The starting design is a 66-residue minibinder that lays its third and fourth helices against an Apea-like HEPN domain-containing protein from an unclassified Mesorhizobium. All structures and binding effects described here are computed predictions, not measurements.

Target: MSNPWDPYPFPLFADQSDSVLYEAIGRTLDRWEWVEFELARMYSLFVGDPEWSKMQEYGSGNIFRDRLSVLSQAAANWFRKHPCQSAEGEYNSLVIQAKGFADRRNEVAHGMVMDVKDFLFWKDKLKLAAPNVPQILLVPPYYLLRKHDNLGLPGFGYSSVELQALMMRLFRLTDAINGFNLRVWPIESR

Starting design: RIRFYFRDYDDDDEEVKKVLEVVEKAIDNNDLSEDEVEDLYESIYFGVDTGRTIEEFEYFLKLLFK

This is the structural model for those sequences.
Amino acid sequence: MSNPWDPYPFPLFADQSDSVLYEAIGRTLDRWEWVEFELARMYSLFVGDPEWSKMQEYGSGNIFRDRLSVLSQAAANWFRKHPCQSAEGEYNSLVIQAKGFADRRNEVAHGMVMDVKDFLFWKDKLKLAAPNVPQILLVPPYYLLRKHDNLGLPGFGYSSVELQALMMRLFRLTDAINGFNLRVWPIESR
Amino acid sequence: RIRFYFRDYDDDDEEVKKVLEVVEKAIDNNDLSEDEVEDLYESIYFGVDTGRTIEEFEYFLKLLFK
């Protein structure tokens, strides 16, 4: 059984242009921010602000973990006042998903765009690599010890294909959080 | 939807026809919202514009839908 936020398998195909990969990286990072945007809206609802004026209180956390802590406090208080097991279950599921995808976003944000056509590990993984054609991937920088296994092999690799799959999964999460927020909004406005 | 994204491509382009067949099968096999279908077509157009092969599209769809 696998989760949509689990690590991707190593790419079978690379990009032949770094501009293709840079565009996919940028769009992926933008879609992550829309996930956080909807979480900030959720926070504002939990603290009783249907006009969204308190979204920046969510953003007072410097890192995602701290922003989630701000949200979690508001959620606990809100569900104490509005007990609903199904809604609290849905909230918990959305937070678990956001935590999982944050790991993928960190890989994307801290990776390097490299031509890997001459690296033995990637030659073995890329089934359709042609000689003398660039094979562009987003990979962990060599100096990040914890992103490589005990044999020095990279812990992740992304082509534009993996990034587009991630983009769509982030879109689905954003849409799921928005849907939750719309159901909470009618309760607050009453 | 599909016509908007591919209106500039020749109807006789065999590679585009093959891509569209694969995409339509994926849509039929999954319960996608209108917004998800639109997002999928945008992703497919990006791949066509950048020269993805049929095998790369099939791999993308497997990755996306497990």
């Amino acid at each position: 059984m696998s989760n949509p936020w689990d690590p991707y398998p190593f790419p079978l195909f690379a990009d032949q242009s770094d501009s293709v990969l840079y565009e996919a990286i940028g769009r992926t990072l933008d879609r992550w921010e829309w996930v956080e945007f909807e979480l900030a809206r959720m926070y504002s609802l939990f603290v009783g602000d249907p006009e969204w004026s308190k979204m920046q209180e969510y953003g007072s956390g410097n890192i995602f973990r701290d922003r989630l802590s701000v949200l979690s406090q508001a959620a606990a208080n809100w569900f104490r006042k509005h007990p609903c097991q199904s809604a609290e279950g849905e909230y918990n599921s959305l937070v678990i998903q956001a935590k999982g995808f944050a790991d993928r976003r960190n890989e994307v944000a801290h990776g390097m765009v490299m031509d890997v056509k001459d690296f033995l590990f990637w030659k073995d993984k890329l089934k359709l690599a042609a000689p003398n054609v660039p094979q562009i991937l987003l990979v962990p920088p060599y100096y990040l010890l914890r992103k490589h296994d005990n044999l020095g092999l990279p812990g992740f690799g992304y082509s534009s294909v993996e990034l587009q799959a991630l983009m769509m999964r982030l879109f689905r999460l954003t849409d799921a959080i928005n849907g939750f927020n719309l159901r909470v909004w009618p309760i607050e406005s009453r | 939807r599909i016509r908007f994204y591919f209106r500039d491509y020749d109807d006789d382009d065999e590679e585009v026809k093959k891509v569209l067949e694969v995409v339509e099968k994926a849509i039929d096999n999954n319960d996608l919202s209108e917004d998800e279908v639109e997002d999928l077509y945008e992703s497919i157009y990006f791949g066509v514009d950048t020269g993805r092969t049929i095998e790369e599209f099939e791999y993308f769809l497997k990755l996306l839908f497990k």

The binder covers the target helix running from Ser160 to Asp175, along with a neighbouring helix bearing Val20 and a loop bearing Tyr8 and Phe13. Below, changed residues belong to the binder, and the partners they touch belong to the target.

## Trial 1: R52W

Problem. The binder's loop residue Arg52 hydrogen-bonds to the target's Ser160 and Gln164 and rests against Val161. Does R52W improve predicted binding over the starting design?

Solution. Yes, it improves, and R52W becomes the running best. Trp52 keeps the Ser160 bond and lies against Val161 and Gln164. Its broad ring probably covers this patch better, although salt bridges elsewhere, to the target's Arg31 and Arg172, disappear.

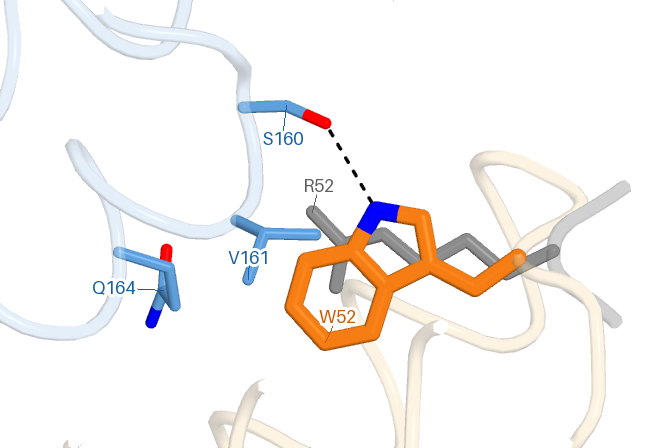
R52W beside Ser160, Val161 and Gln164, with the old side chain gray, the new one orange and target residues blue. Dashes in these pictures mark polar contacts in a single prediction; the discussion ignores those that don't recur across predictions.

## Trial 2: E56D

Problem. Glu56, in helix 4, touches Phe13 and Val161. Is predicted binding enhanced by E56D?

Solution. No, it is diminished. Asp56 reaches only Val161, and the binder's Glu55 and Tyr59 also lose Phe13. The shorter side chain seems unable to span this patch.

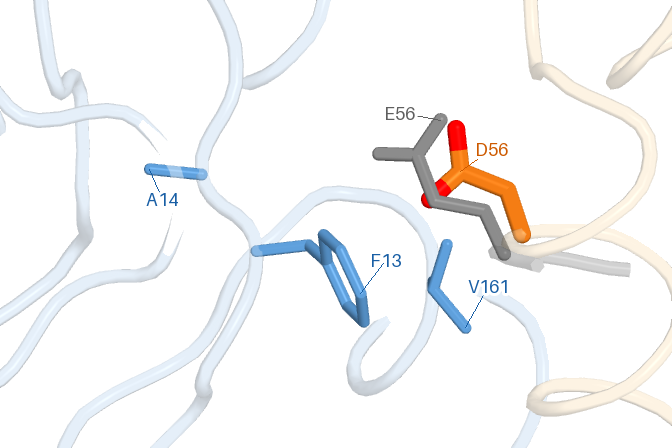
E56D near the target's Phe13, Ala14 and Val161.

## Trial 3: E36K/L63A

Problem. Glu36, in helix 3, grazes Arg172. Leu63, in helix 4, contacts Tyr8, Glu162 and Ala165, and its backbone bonds to Arg169. Is E36K/L63A a predicted gain, loss or neutral?

Solution. A large loss, with no reliable bound structure. Lysine may repel Arg172 and alanine may leave a hollow, but their effects cannot be separated.

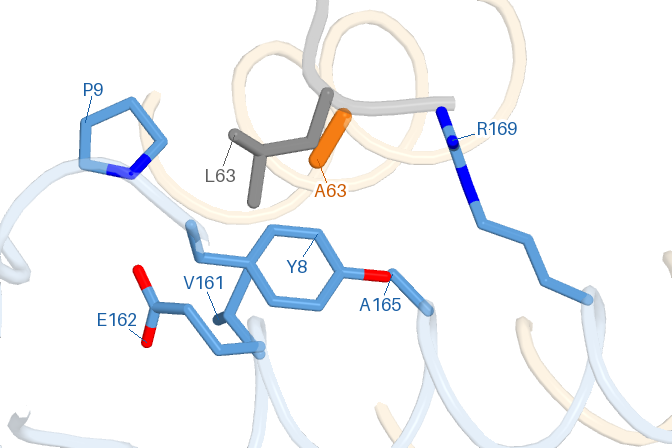
L63A among the target's Tyr8, Pro9, Glu162 and Ala165.

## Trial 4: E36Y/S43W/Y59H/L63R

Problem. Ser43, in helix 3, bonds to Gln164 and touches Met168, while Tyr59 meets Phe13 and Val161. Glu36 and Leu63 sit as before. Does E36Y/S43W/Y59H/L63R improve predicted binding over the running best?

Solution. No, it declines sharply, and the binder cannot be placed with confidence. Crowding at 43 or buried charge at 63 could be responsible, but neither is isolated.

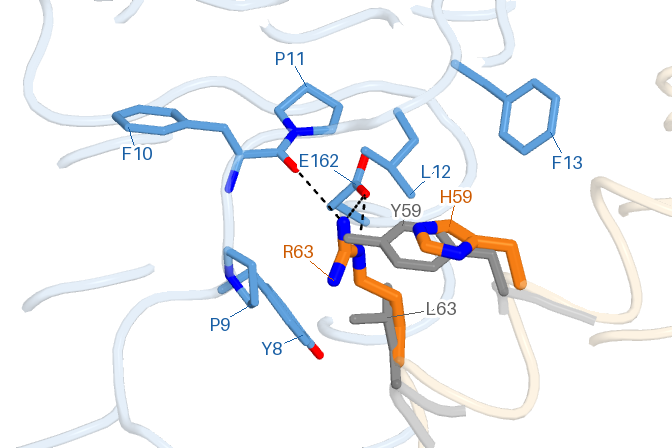
L63R and Y59H near the target's Tyr8, Phe13 and Glu162.

## Trial 5: S33D

Problem. Ser33, in a loop, has no lasting target contact. Does S33D enhance predicted binding?

Solution. No, it is essentially unaltered. Asp33 finds no steady partner either, which probably explains the indifference.

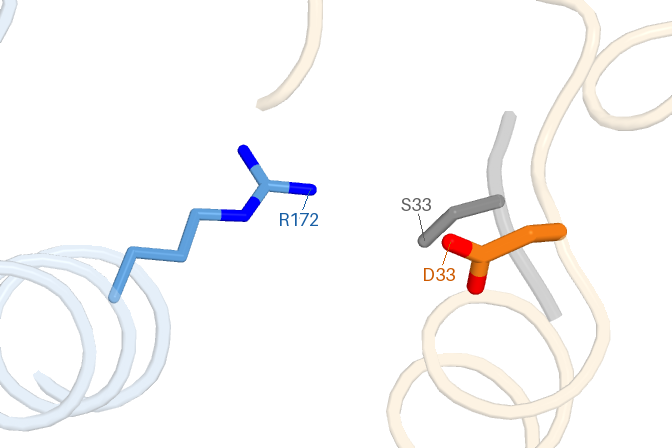
S33D near the target's Arg172.

## Trial 6: E56Q/L64A

Problem. Glu56 touches Phe13 and Val161. Leu64, late in helix 4, meets Met168 and bonds to Arg169 through its backbone. Label E56Q/L64A a predicted gain, loss or neutral.

Solution. Gain, and both changes are carried forward. Gln56 keeps glutamate's reach and contacts without its charge. Ala64 sits against Ala165 and Met168, and the binder's Glu36 regains its salt bridge with Arg172. A smaller residue at 64 may let the helices settle closer, though either change could account for the gain.

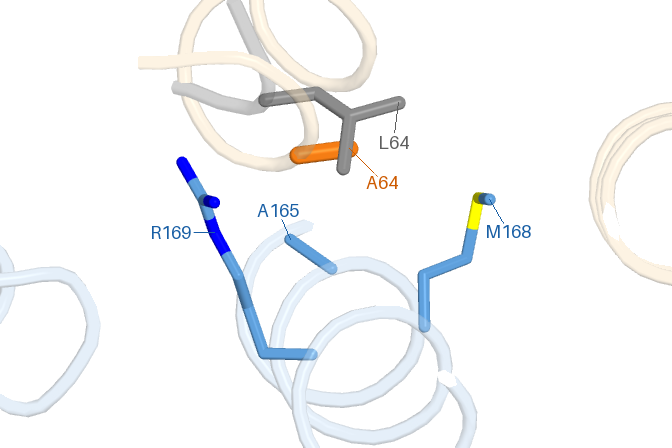
L64A beside the target's Ala165, Met168 and Arg169.

## Trial 7: K66N

Problem. The terminal Lys66 makes a backbone hydrogen bond to Arg169. Is K66N predicted to improve on the running best?

Solution. No, binding is on a par. Asn66 only brushes Ser2 and Arg169, suggesting that the terminal bond matters little.

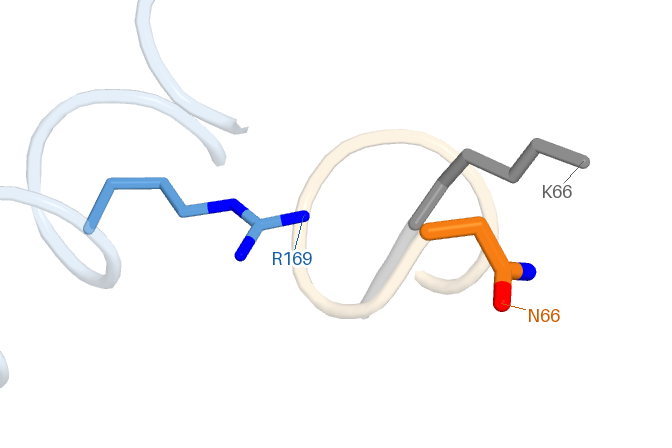
K66N near the target's Arg169.

## Trial 8: F46W

Problem. Phe46, in helix 3, nestles against Val20, Glu23, Ser160 and Gln164. Is predicted binding enhanced by F46W?

Solution. No, it is essentially unaltered. Trp46 also reaches Ala24 and Arg27 and hydrogen-bonds to Glu23, but these additions bring no evident benefit.

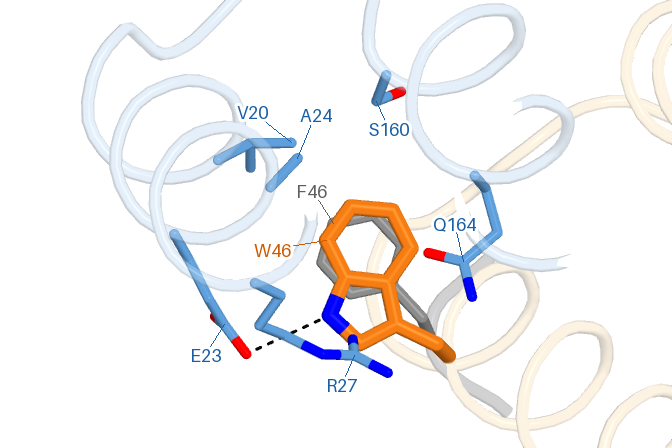
F46W among the target's Val20, Glu23, Ala24 and Arg27.

## Trial 9: D39Q

Problem. Asp39, in helix 3, forms a salt bridge with Arg31 and touches Phe171. Is D39Q a predicted gain, loss or neutral?

Solution. Gain, and it joins the running best. Gln39 gives up the salt bridge and lies against Met168 and Phe171. A longer, uncharged side chain probably suits these hydrophobic neighbours better than a carboxylate, which is costly to strip of water.

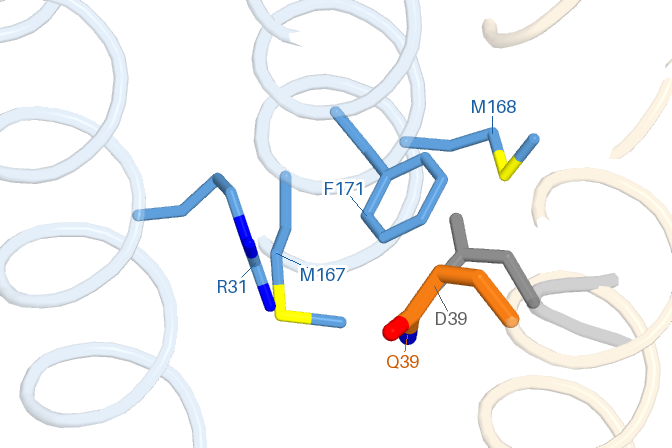
D39Q beside the target's Arg31, Met168 and Phe171.

## Trial 10: F46W

Problem. With Gln39 in place, Phe46 still touches Val20, Glu23, Ser160 and Gln164. Does F46W now improve predicted binding?

Solution. No, it declines. Trp46 makes the same contacts as in trial 8, so they do not explain the different outcome.

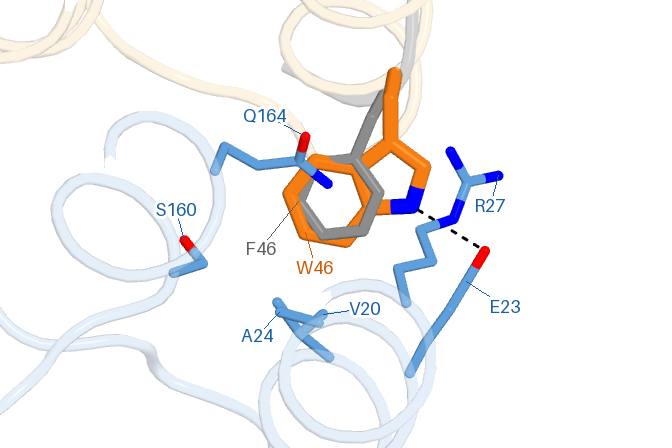
F46W near the target's Val20, Glu23, Arg27 and Gln164.

## Trial 11: L32N

Problem. Leu32, in the loop before helix 3, skims Arg172. Does L32N enhance predicted binding?

Solution. No, it is diminished. Asn32 has no steady partner, the binder's Phe65 loses Met168, and its Ala64 backbone switches from Arg169 to Arg172. Leucine may therefore help position the end of helix 4.

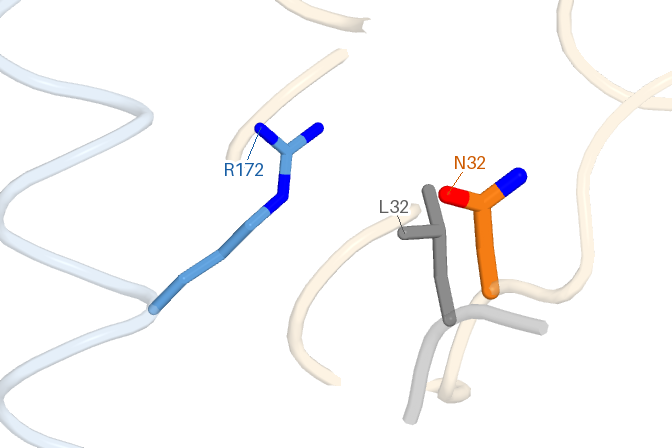
L32N near the target's Arg172.

## Trial 12: F60W

Problem. Phe60, in helix 4, rests on Gln164 and Ala165. Label F60W a predicted gain, loss or neutral.

Solution. A large loss. Trp60 touches the same residues, so the contacts offer no explanation. The larger ring may fit poorly in the middle of the interface.

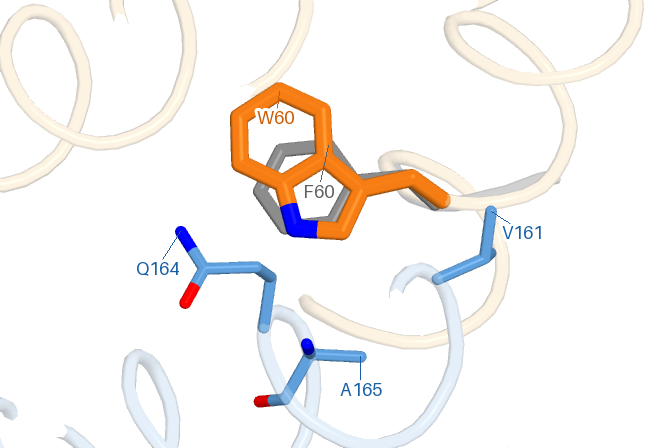
F60W against the target's Val161, Gln164 and Ala165.

## Trial 13: E15T/D35S/S43I/K66N

Problem. Glu15, in helix 2, makes no steady target contact. Asp35, in helix 3, touches Phe171 near the like-charged Asp175. Ser43 bonds to Gln164, and the Lys66 backbone to Arg169. Does E15T/D35S/S43I/K66N improve predicted binding over the running best?

Solution. Yes, it improves, and all four are kept. Ile43 trades the hydrogen bond for packing against Gln164, Met167 and Met168, while Ser35 retains Phe171 without the repulsion. These are plausible contributors, though neither is isolated. Thr15 still lacks a partner, and Asn66 only grazes Arg169.

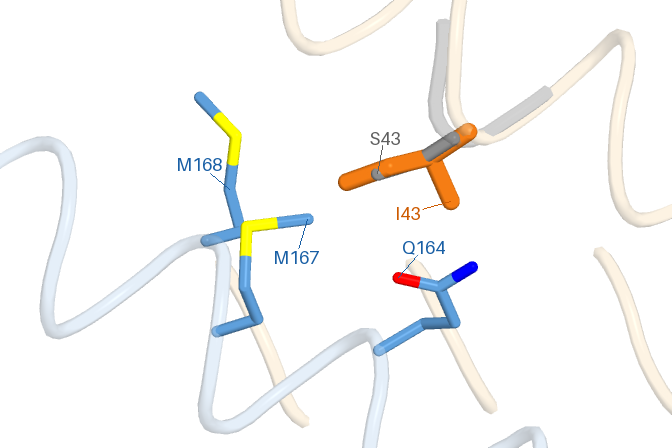
S43I beside the target's Gln164, Met167 and Met168.

## Trial 14: F46W

Problem. Now neighbouring Ile43, Phe46 retains its contacts with Val20, Glu23, Ser160 and Gln164. Is predicted binding enhanced by F46W?

Solution. No, it is essentially unaltered. Trp46 adds Arg27 and the Glu23 hydrogen bond, which may merely offset the cost of fitting a larger ring.

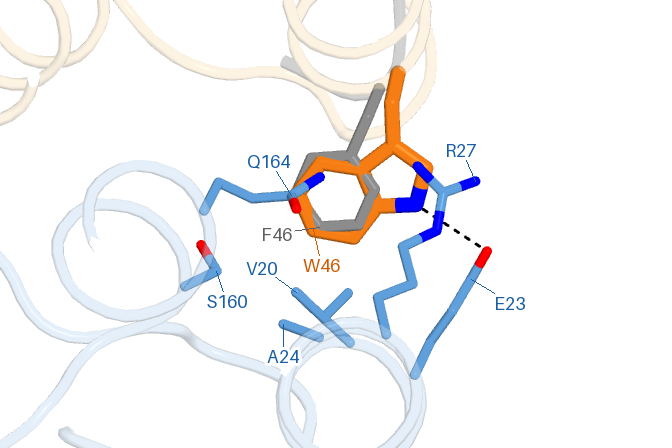
F46W among the target's Val20, Glu23, Arg27 and Ser160.

## Trial 15: E24D/F46W

Problem. The binder's Glu24, in helix 2, has no steady target partner, and Phe46 sits as before. Is E24D/F46W a predicted gain, loss or neutral?

Solution. Neutral. Asp24 also stays out of contact, and Trp46 repeats its interactions from trial 14. Shortening this outlying side chain appears to add nothing.

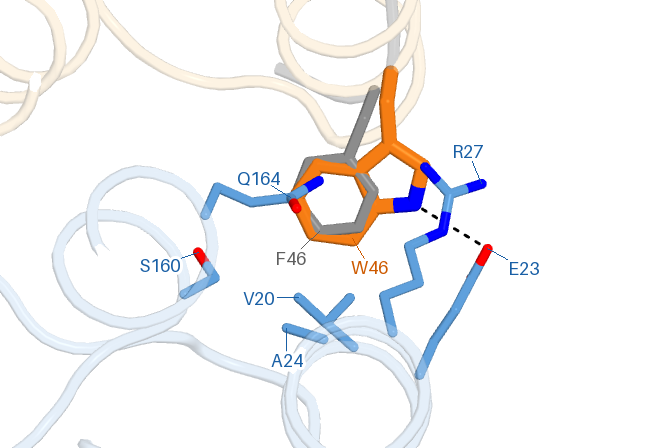
F46W beside the target's Val20, Glu23 and Arg27.

## Trial 16: T50E/Q56W/F60L/A64E

Problem. Thr50, in helix 3, touches Val20. Gln56 meets Phe13 and Val161, Phe60 meets Gln164 and Ala165, and Ala64 meets Ala165, Met168 and, through its backbone, Arg169. Does T50E/Q56W/F60L/A64E improve predicted binding?

Solution. No, it declines sharply. Trp56 adds Ala14 and Asp15, and Glu64 forms a salt bridge with Arg169. However, Glu50 approaches the like-charged Glu23, Leu60 loses Gln164, and Glu64 loses Met168. Repulsion and poorer central packing may outweigh the additions, but no single change can be blamed.

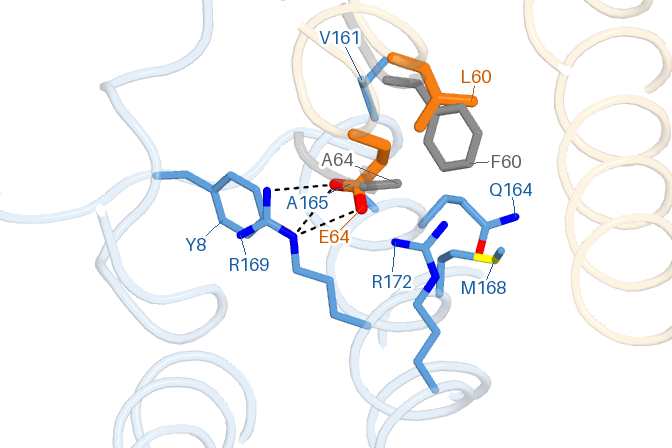
A64E and F60L near the target's Gln164, Ala165, Met168 and Arg169.

## Trial 17: Y59R

Problem. Tyr59, in helix 4, leans on Phe13. Does Y59R enhance predicted binding?

Solution. No, it is essentially unaltered. Arg59 bonds to the backbone of Pro9 and Phe10, touches Leu12, Phe13 and Val161, and forms a salt bridge with Glu162. The cost of immobilising and desolvating arginine may cancel these interactions.

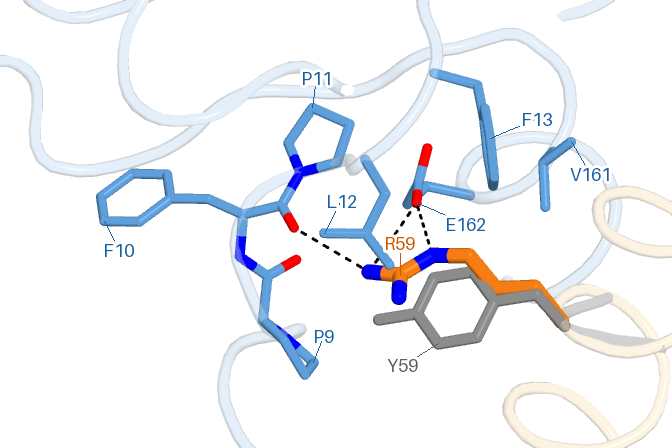
Y59R among the target's Pro9, Phe10, Phe13 and Glu162.

## Trial 18: V48A

Problem. Val48, in helix 3, makes no lasting target contact. Label V48A a predicted gain, loss or neutral.

Solution. Neutral. Ala48 likewise has no partner, so trimming it probably leaves the interface undisturbed.

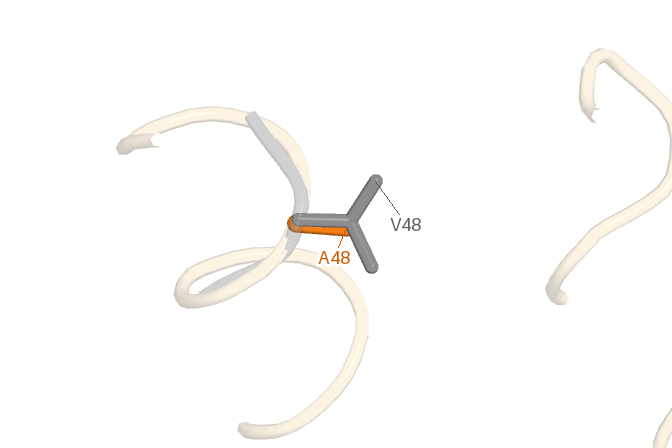
V48A, with no target residue close enough to draw.

## What the target wants

The overall best comes from trial 13 and carries E15T/D35S/D39Q/S43I/R52W/E56Q/L64A/K66N. It has a confidently modelled interface and is predicted to bind far better than the starting design.

Final design: RIRFYFRDYDDDDETVKKVLEVVEKAIDNNDLSESEVEQLYEIIYFGVDTGWTIEQFEYFLKLAFN

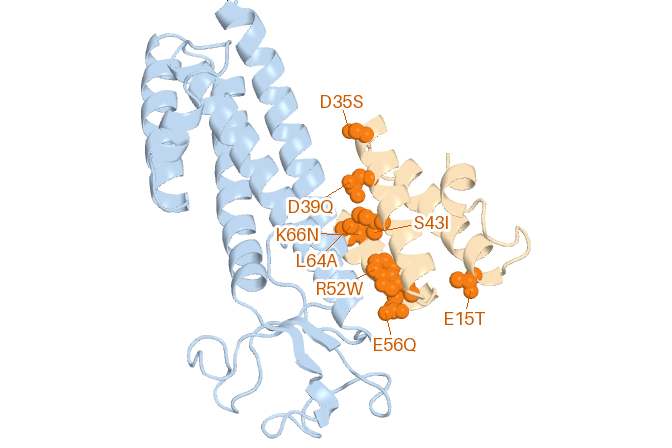
The final complex, with the target pale blue, the binder pale orange and side chains that differ from the start as orange spheres.

The predictions favor uncharged coverage of the target helix from Ser160 to Phe171. The clearest evidence supports the binder's Trp52 over the target's Val161 and Gln164, and its Gln39 against Met168 and Phe171. They also favor keeping Phe60 at the centre, Leu32 beside the target's Arg172, and a side chain at 56 long enough to reach the target's Phe13.

Evidence from combined changes points to hydrophobic Ile43, small Ala64 and uncharged Ser35 on the binder, and to retaining Leu63 and Glu36. Phenylalanine suffices at binder position 46, and 59 accepts tyrosine or arginine.

The predictions disfavor tryptophan at 60, aspartate at 56 and asparagine at 32 and, less certainly, acidic side chains near the target's Glu23 or Asp175. Extra hydrogen bonds and salt bridges do not by themselves improve predicted binding.